The target is an ArsR family transcriptional regulator from Spirochaetales.

Target sequence: MVKNFRTEVQRIWKKFLVCKPYFTALGDEMRQRIVLILAEAGLDGMDVAAITAKTHLSRPAISHHLKILKDTGIITSHKKGTSVYYFIYIQNTLDKLEDLLTSIERLVSGIDMKSIKEKAPWMIARDDYLLADEVQKK

Starting minibinder sequence: NAFYPAAFLIFANLRAVKYRFKNSKESKKELKKYKKRLKKLLKIAKKLAKLSGKEKEFDELVKKFKKLA

This is the structural model for those sequences.
């Protein structure tokens, strides 16, 4: 039973805002591909030249995407000699996403979906714009 | 919006965990722990997709991303 629906929605909204940079960064197909390339690199990681060689993009374009991914915390980097190597930052992204999704599940298990669709549609559907014709910011 | 990048992030982490712990006896135990967490998150995401009337779209994404893992 949720004693204060508005307070719980505000708490979940804050958790969504923590994850929003991840969702925004991963809306780009090339950044998705870079993440998968790095996932397969394991503990060795990859430098910009190696990542660039697996794509059709220029090195400056790949460096731009890597900066976006690194600034969000989806990837991290370490210097090895004169080169910078990039890696997936597994723990951070998993913890944040888990906190968001489990919190939403707990709330929706205890309440009517009509209330969520009307007052916090962003919690339940990424593609259901029929429920999200306005963004509530209070 | 959130279901697509959330599903992608879950599967990308699964693939990263697989390759990160590939050659270690202890990594099989940690891999199991991360796989359990990721499977739980997929169940939650599917439940939320069903409640929003998007279960078919979510299942298609899962099939697409399973090929990456």
């Amino acid at each position: 039973m949720v004693k204060n629906f508005r307070t719980e929605v505000q708490r979940i909204w804050k958790k969504f805002l923590v994850c929003k940079p991840y969702f925004t960064a991963l809306g780009d197909e090339m950044r998705q591909r870079i993440v998968l390339i790095l996932a397969e690199a394991g503990l060795d990681g990859m430098d910009v030249a190696a990542i660039t060689a697996k794509t059709h993009l220029s090195r400056p374009a790949i460096s731009h995407h890597l900066k976006i991914l690194k600034d969000t915390g989806i990837i991290t980097s370490h210097k090895k000699g004169t080169s910078v190597y990039y890696f997936i930052y597994i723990q951070n992204t998993l913890d944040k996403l888990e906190d968001l999704l489990t919190s939403i599940e707990r709330l929706v298990s205890g309440i009517d979906m009509k209330s969520i669709k009307e007052k916090a549609p962003w919690m339940i559907a990424r593609d259901d714009y029929l429920l999200a014709d306005e963004v509530q910011k209070k | 919006n959130a279901f697509y990048p959330a599903a992608f992030l879950i599967f990308a982490n699964l693939r990263a965990v697989k390759y990160r712990f590939k050659n270690s006896k202890e990594s099989k135990k940690e891999l199991k722990k991360y796989k359990k967490r990721l499977k739980k998150l997929l169940k939650i995401a599917k439940k939320l997709a069903k409640l929003s009337g998007k279960e078919k779209e979510f299942d298609e994404l899962v099939k697409k991303f399973k090929k990456l893992a």

All structures and binding effects described here are predicted by computation, not measured.

The first round tries R15K+L48V, and the calculation is indifferent. Binder Lys15 keeps arginine's contacts with target Ala39 and Glu40, including the salt bridge to Glu40, and Val48 still meets target Ile104. Both replacements preserve the local chemistry, and the starting design remains the running best.

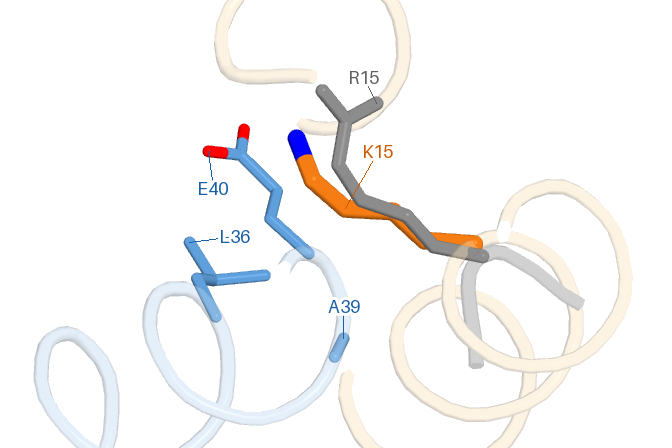
R15K, with the old side chain in gray, the new one in orange, and target Leu36, Ala39 and Glu40 in blue. Each close-up shows one of several predicted models, with close polar atoms joined by dashes; the discussion ignores those that don't recur across predictions.

R15Y is disfavored by the calculation. Tyrosine still lies against target Ala39 and Glu40, but it cannot form the salt bridge. Since lysine is tolerated here, positive charge is probably what this position needs.

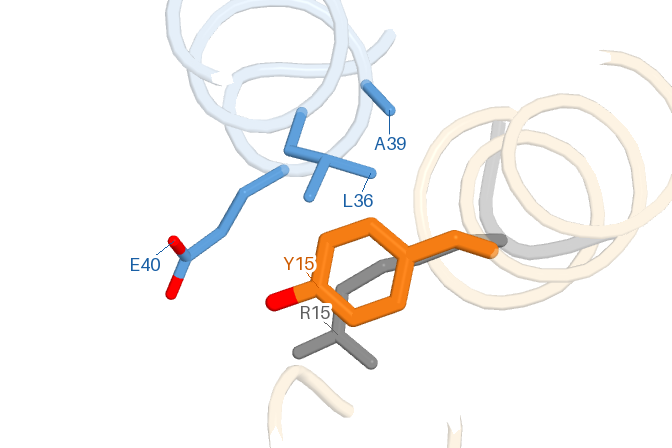
R15Y beside target Leu36, Ala39 and Glu40.

On the binder's second helix, R37Y is also disfavored. Arg37 touches target Leu94 and forms salt bridges with Asp95 and Glu98. Tyrosine keeps the Leu94 contact and hydrogen-bonds to Glu98, but a neutral side chain seems a poorer partner for this acidic patch.

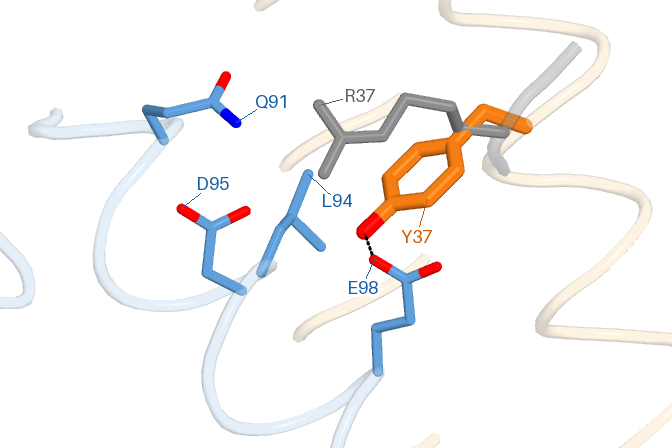
R37Y with target Gln91, Leu94, Asp95 and Glu98.

The calculation favors A2V+K54M, which becomes the running best. At the start of the first helix, Val2 keeps alanine's contact with target Phe23 and also reaches target Ala125. Binder position 54, in the third helix, has no lasting target contact before or after. Extra nonpolar contact from valine is a plausible cause, but the two replacements are not tested separately.

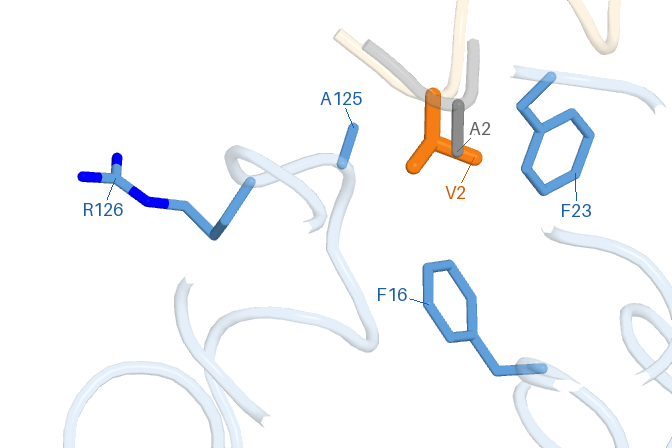
A2V among target Phe16, Phe23, Ala125 and Arg126.

Next comes R20M, which is disfavored. In the binder's first helix, Arg20 rests against target Gly42, Leu43 and Ile90 and donates a hydrogen bond to the backbone of Ile88. Methionine retains only the Leu43 and Ile90 contacts, so losing the polar anchor may explain the result. Farther away, binder Leu51 and Ser52 also lose contacts.

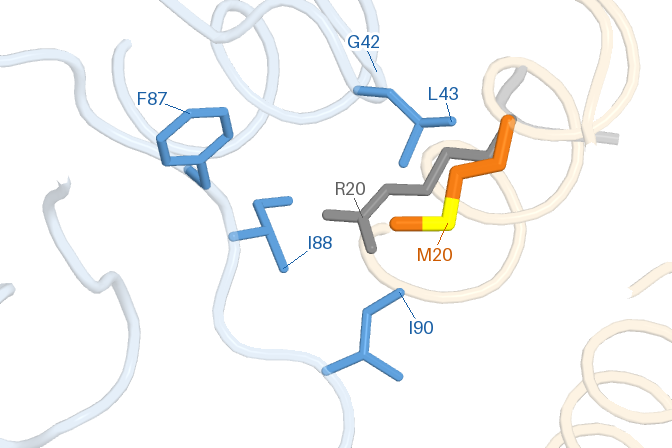
R20M near target Gly42, Leu43, Ile88 and Ile90.

F65V, in the third helix, is disfavored by the calculation. Binder Phe65 has no persistent contact with the target, whereas valine gains one with target Leu36, so the contacts at this position do not explain the outcome. The large ring may help support the binder's own fold.

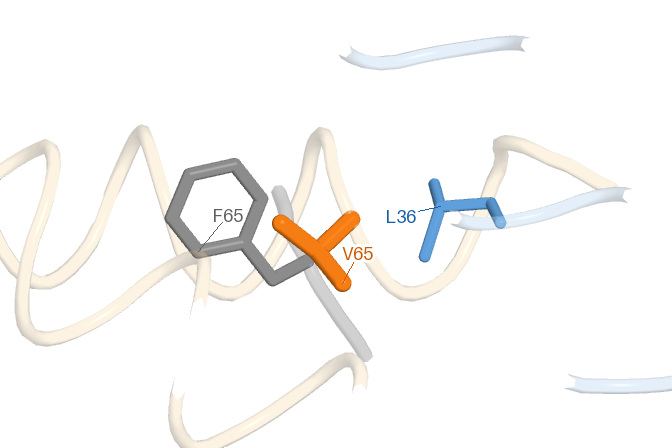
F65V and target Leu36.

S52A is favored and joins the running best. Serine, in the second helix, touches target Ile124, while alanine makes no regular target contact. Elsewhere, binder Asn13 and Val17 gain contacts with target Thr93 and Ile90, respectively, and binder Leu41 loses one with target Leu94. The benefit may be indirect, perhaps arising from alanine's stronger preference for helices.

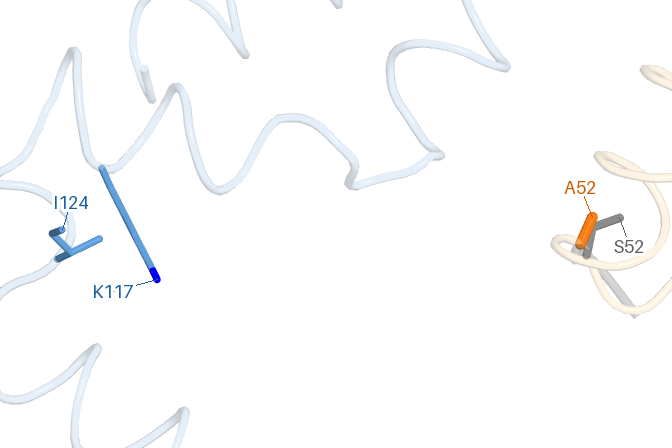
S52A with target Lys117 and Ile124.

The calculation also favors A6L, and it is carried forward. Binder Ala6, in the first helix, only grazes target Phe23 and Leu97. Leucine settles against both and extends to target Leu101, apparently filling hydrophobic space that a methyl group leaves open.

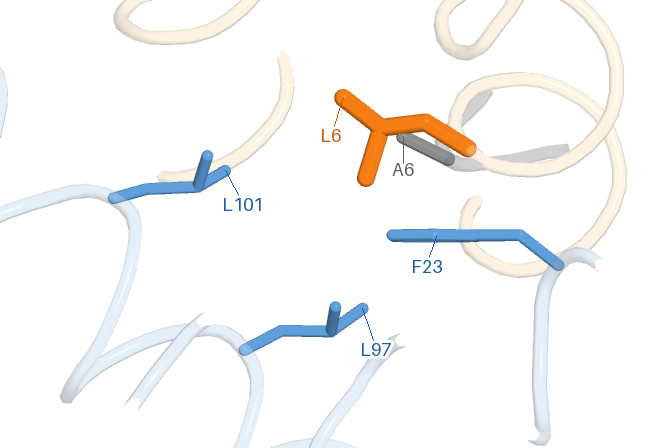
A6L among target Phe23, Leu97 and Leu101.

K64R makes no appreciable difference to the calculation and is not kept. Neither side chain engages the target from this spot on the third helix, and the positive charge is conserved.

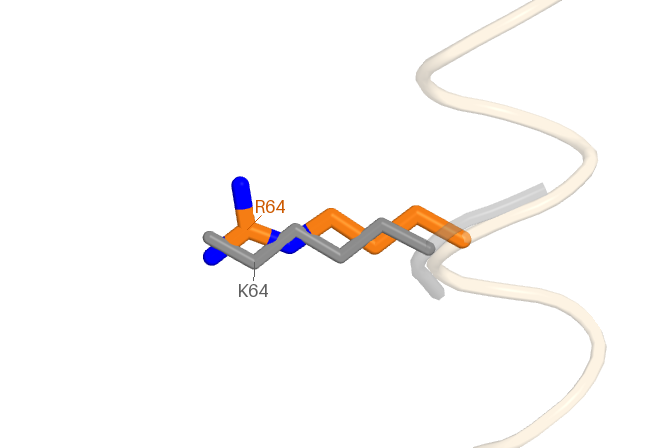
K64R, with no target residue close enough to be drawn.

The pair R15Y+Y19N is disfavored. Binder position 15 loses its salt bridge to target Glu40 and now only brushes Ala39. One helical turn along, Asn19 hydrogen-bonds to the backbone of target Ala39 and still meets Glu40, but gives up tyrosine's contacts with Ala41 and Gly42. Because R15Y alone is disfavored in an earlier round, the effect of Y19N remains uncertain.

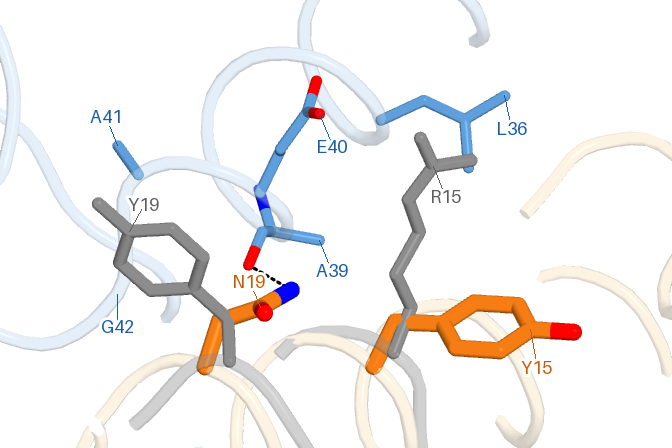
R15Y+Y19N beside target Leu36, Ala39, Glu40, Ala41 and Gly42.

With L51I, the calculation shows no preference, and the running best stands. Both isomers reach target Val108 from the second helix, suggesting that this hydrophobic contact is insensitive to where the side chain branches.

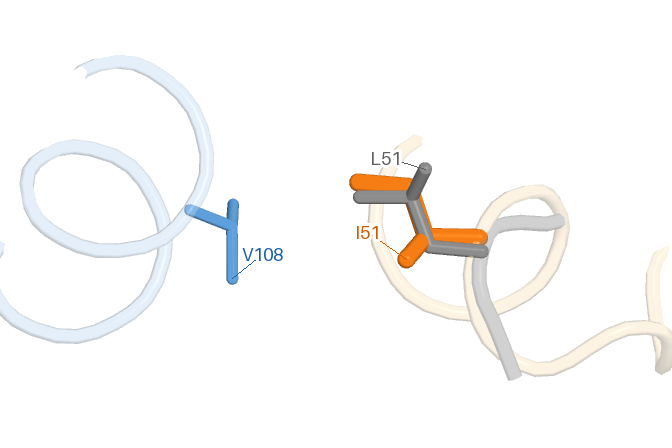
L51I next to target Val108.

Y19F likewise comes out even and is set aside. Phenylalanine covers target Glu40, Ala41 and Gly42 just as tyrosine does, so the hydroxyl group appears dispensable.

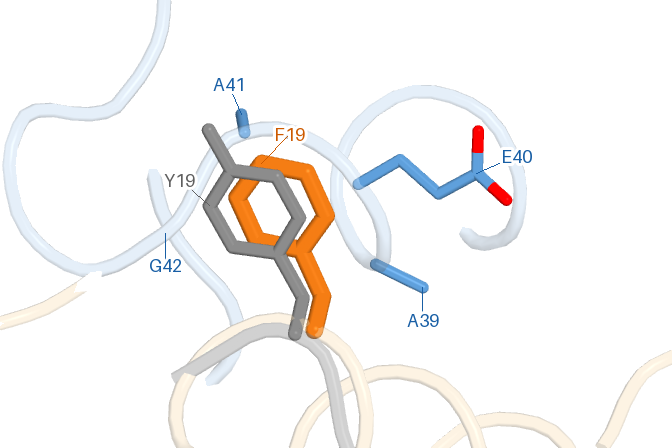
Y19F along target Ala39, Glu40, Ala41 and Gly42.

N23Q+L68M is neither favored nor disfavored, leaving the running best unchanged. Binder Asn23 has no stable target partner, but the longer glutamine touches target Gly42 and Leu43 and hydrogen-bonds to Asp44 and the Leu43 backbone. Binder Met68 keeps leucine's contact with target Leu36. Meanwhile, binder Tyr19 and Glu26 lose contacts around the same target loop, which may cancel the gains.

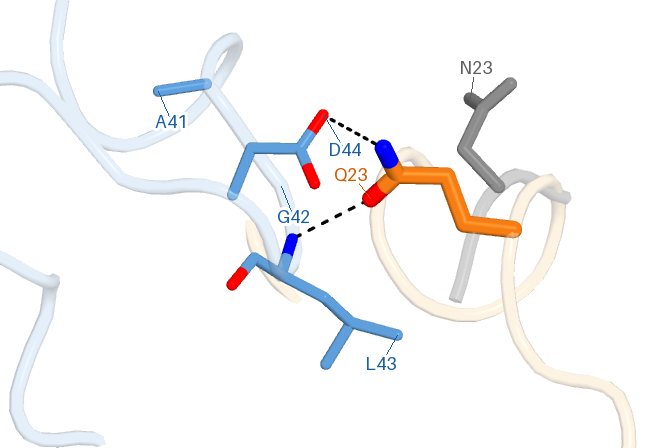
N23Q near target Ala41, Gly42, Leu43 and Asp44.

F8R is strongly disfavored by the calculation. From the first helix, Phe8 nestles among target Leu26, Gln32, Val35 and Leu36. Arginine adds a hydrogen bond to Gln32 but loses Leu26 and Val35. The likely cost is poorer packing, compounded by a charge in a largely nonpolar site.

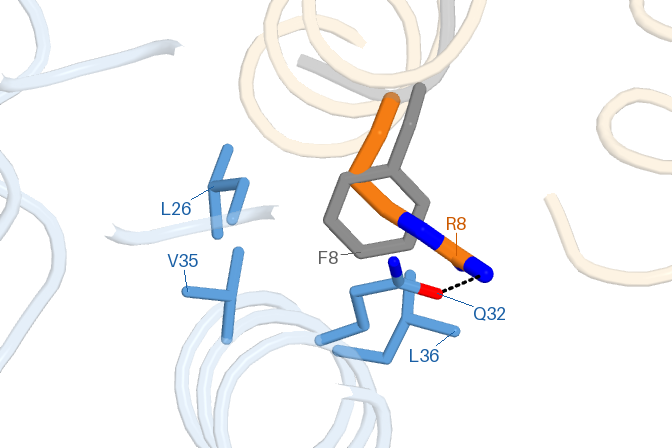
F8R among target Leu26, Gln32, Val35 and Leu36.

The calculation is neutral on Y4E, which is not adopted. In the running best, Tyr4 only skims target Gln32, and glutamate makes no consistent contact, so there seems to be little to lose at this first-helix position.

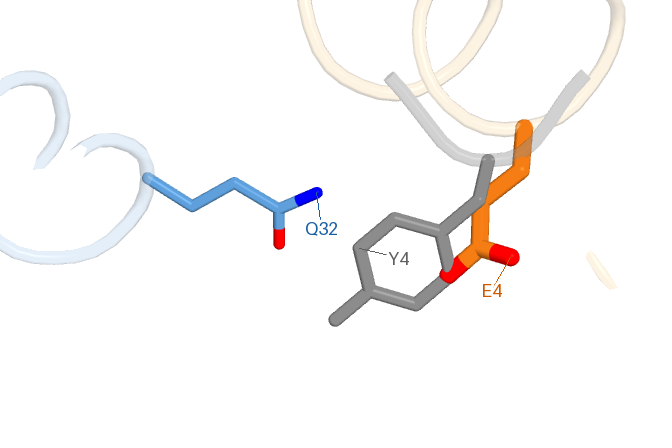
Y4E and target Gln32.

F8W+L41I is heavily disfavored. Binder Trp8 keeps target Gln32 and Leu36 but, like arginine, loses Leu26 and Val35. In the second helix, Ile41 keeps target Glu98 but loses leucine's contacts with Leu97 and Leu101. Both replacements are hydrophobic, which points to a problem of shape, though either or both could be responsible.

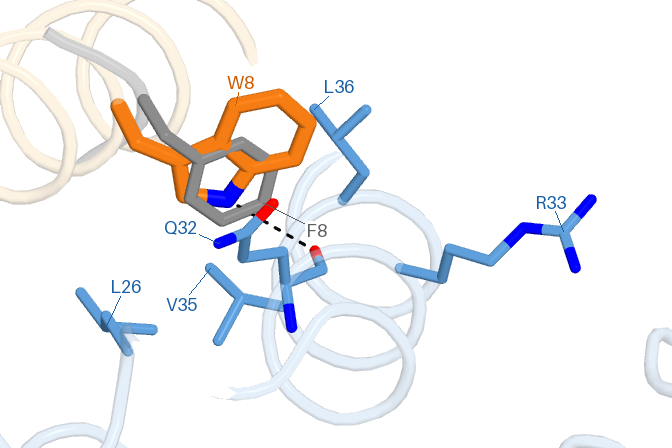
F8W with target Leu26, Gln32, Arg33, Val35 and Leu36.

The best design overall carries A2V+A6L+S52A+K54M. The calculation favors it by a wide margin over the start, and its interface is predicted with confidence.

Final sequence: NVFYPLAFLIFANLRAVKYRFKNSKESKKELKKYKKRLKKLLKIAKKLAKLAGMEKEFDELVKKFKKLA

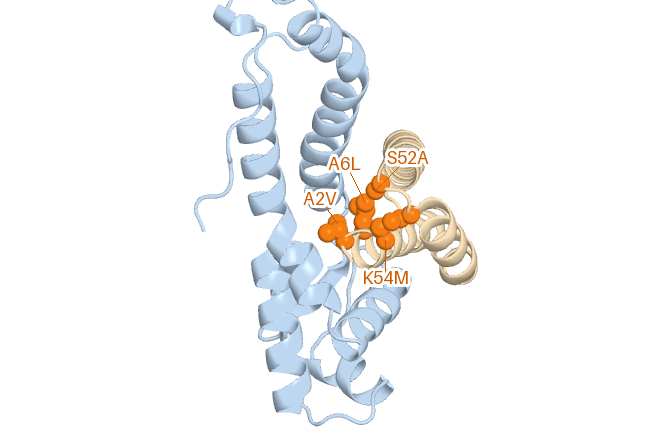
The final complex, with the target in pale blue, the binder in pale orange, and side chains that differ from the start as orange spheres.

Against this target, the predictions favor a first helix with closely fitting hydrophobic side chains. That means phenylalanine at binder position 8 against target Leu26, Val35 and Leu36, and leucine at position 6 against target Phe23, Leu97 and Leu101. Binder Leu9 and Leu41 extend this modelled surface, though neither is tested alone. Alanine is preferred to serine at position 52, and Val2 and Met54 are favored as a pair.

Around that core, the predictions favor positive side chains with specific partners: arginine or lysine at binder position 15 for target Glu40, Arg37 for target Asp95 and Glu98, and Arg20 for the backbone of target Ile88. Binder position 19 accepts tyrosine or phenylalanine, and positions 48 and 51 tolerate similar aliphatic residues. The changes to avoid, by these predictions, are neutralizing those arginines, disturbing the fit around binder Phe8, and shrinking binder Phe65, even though it has no lasting contact with the target.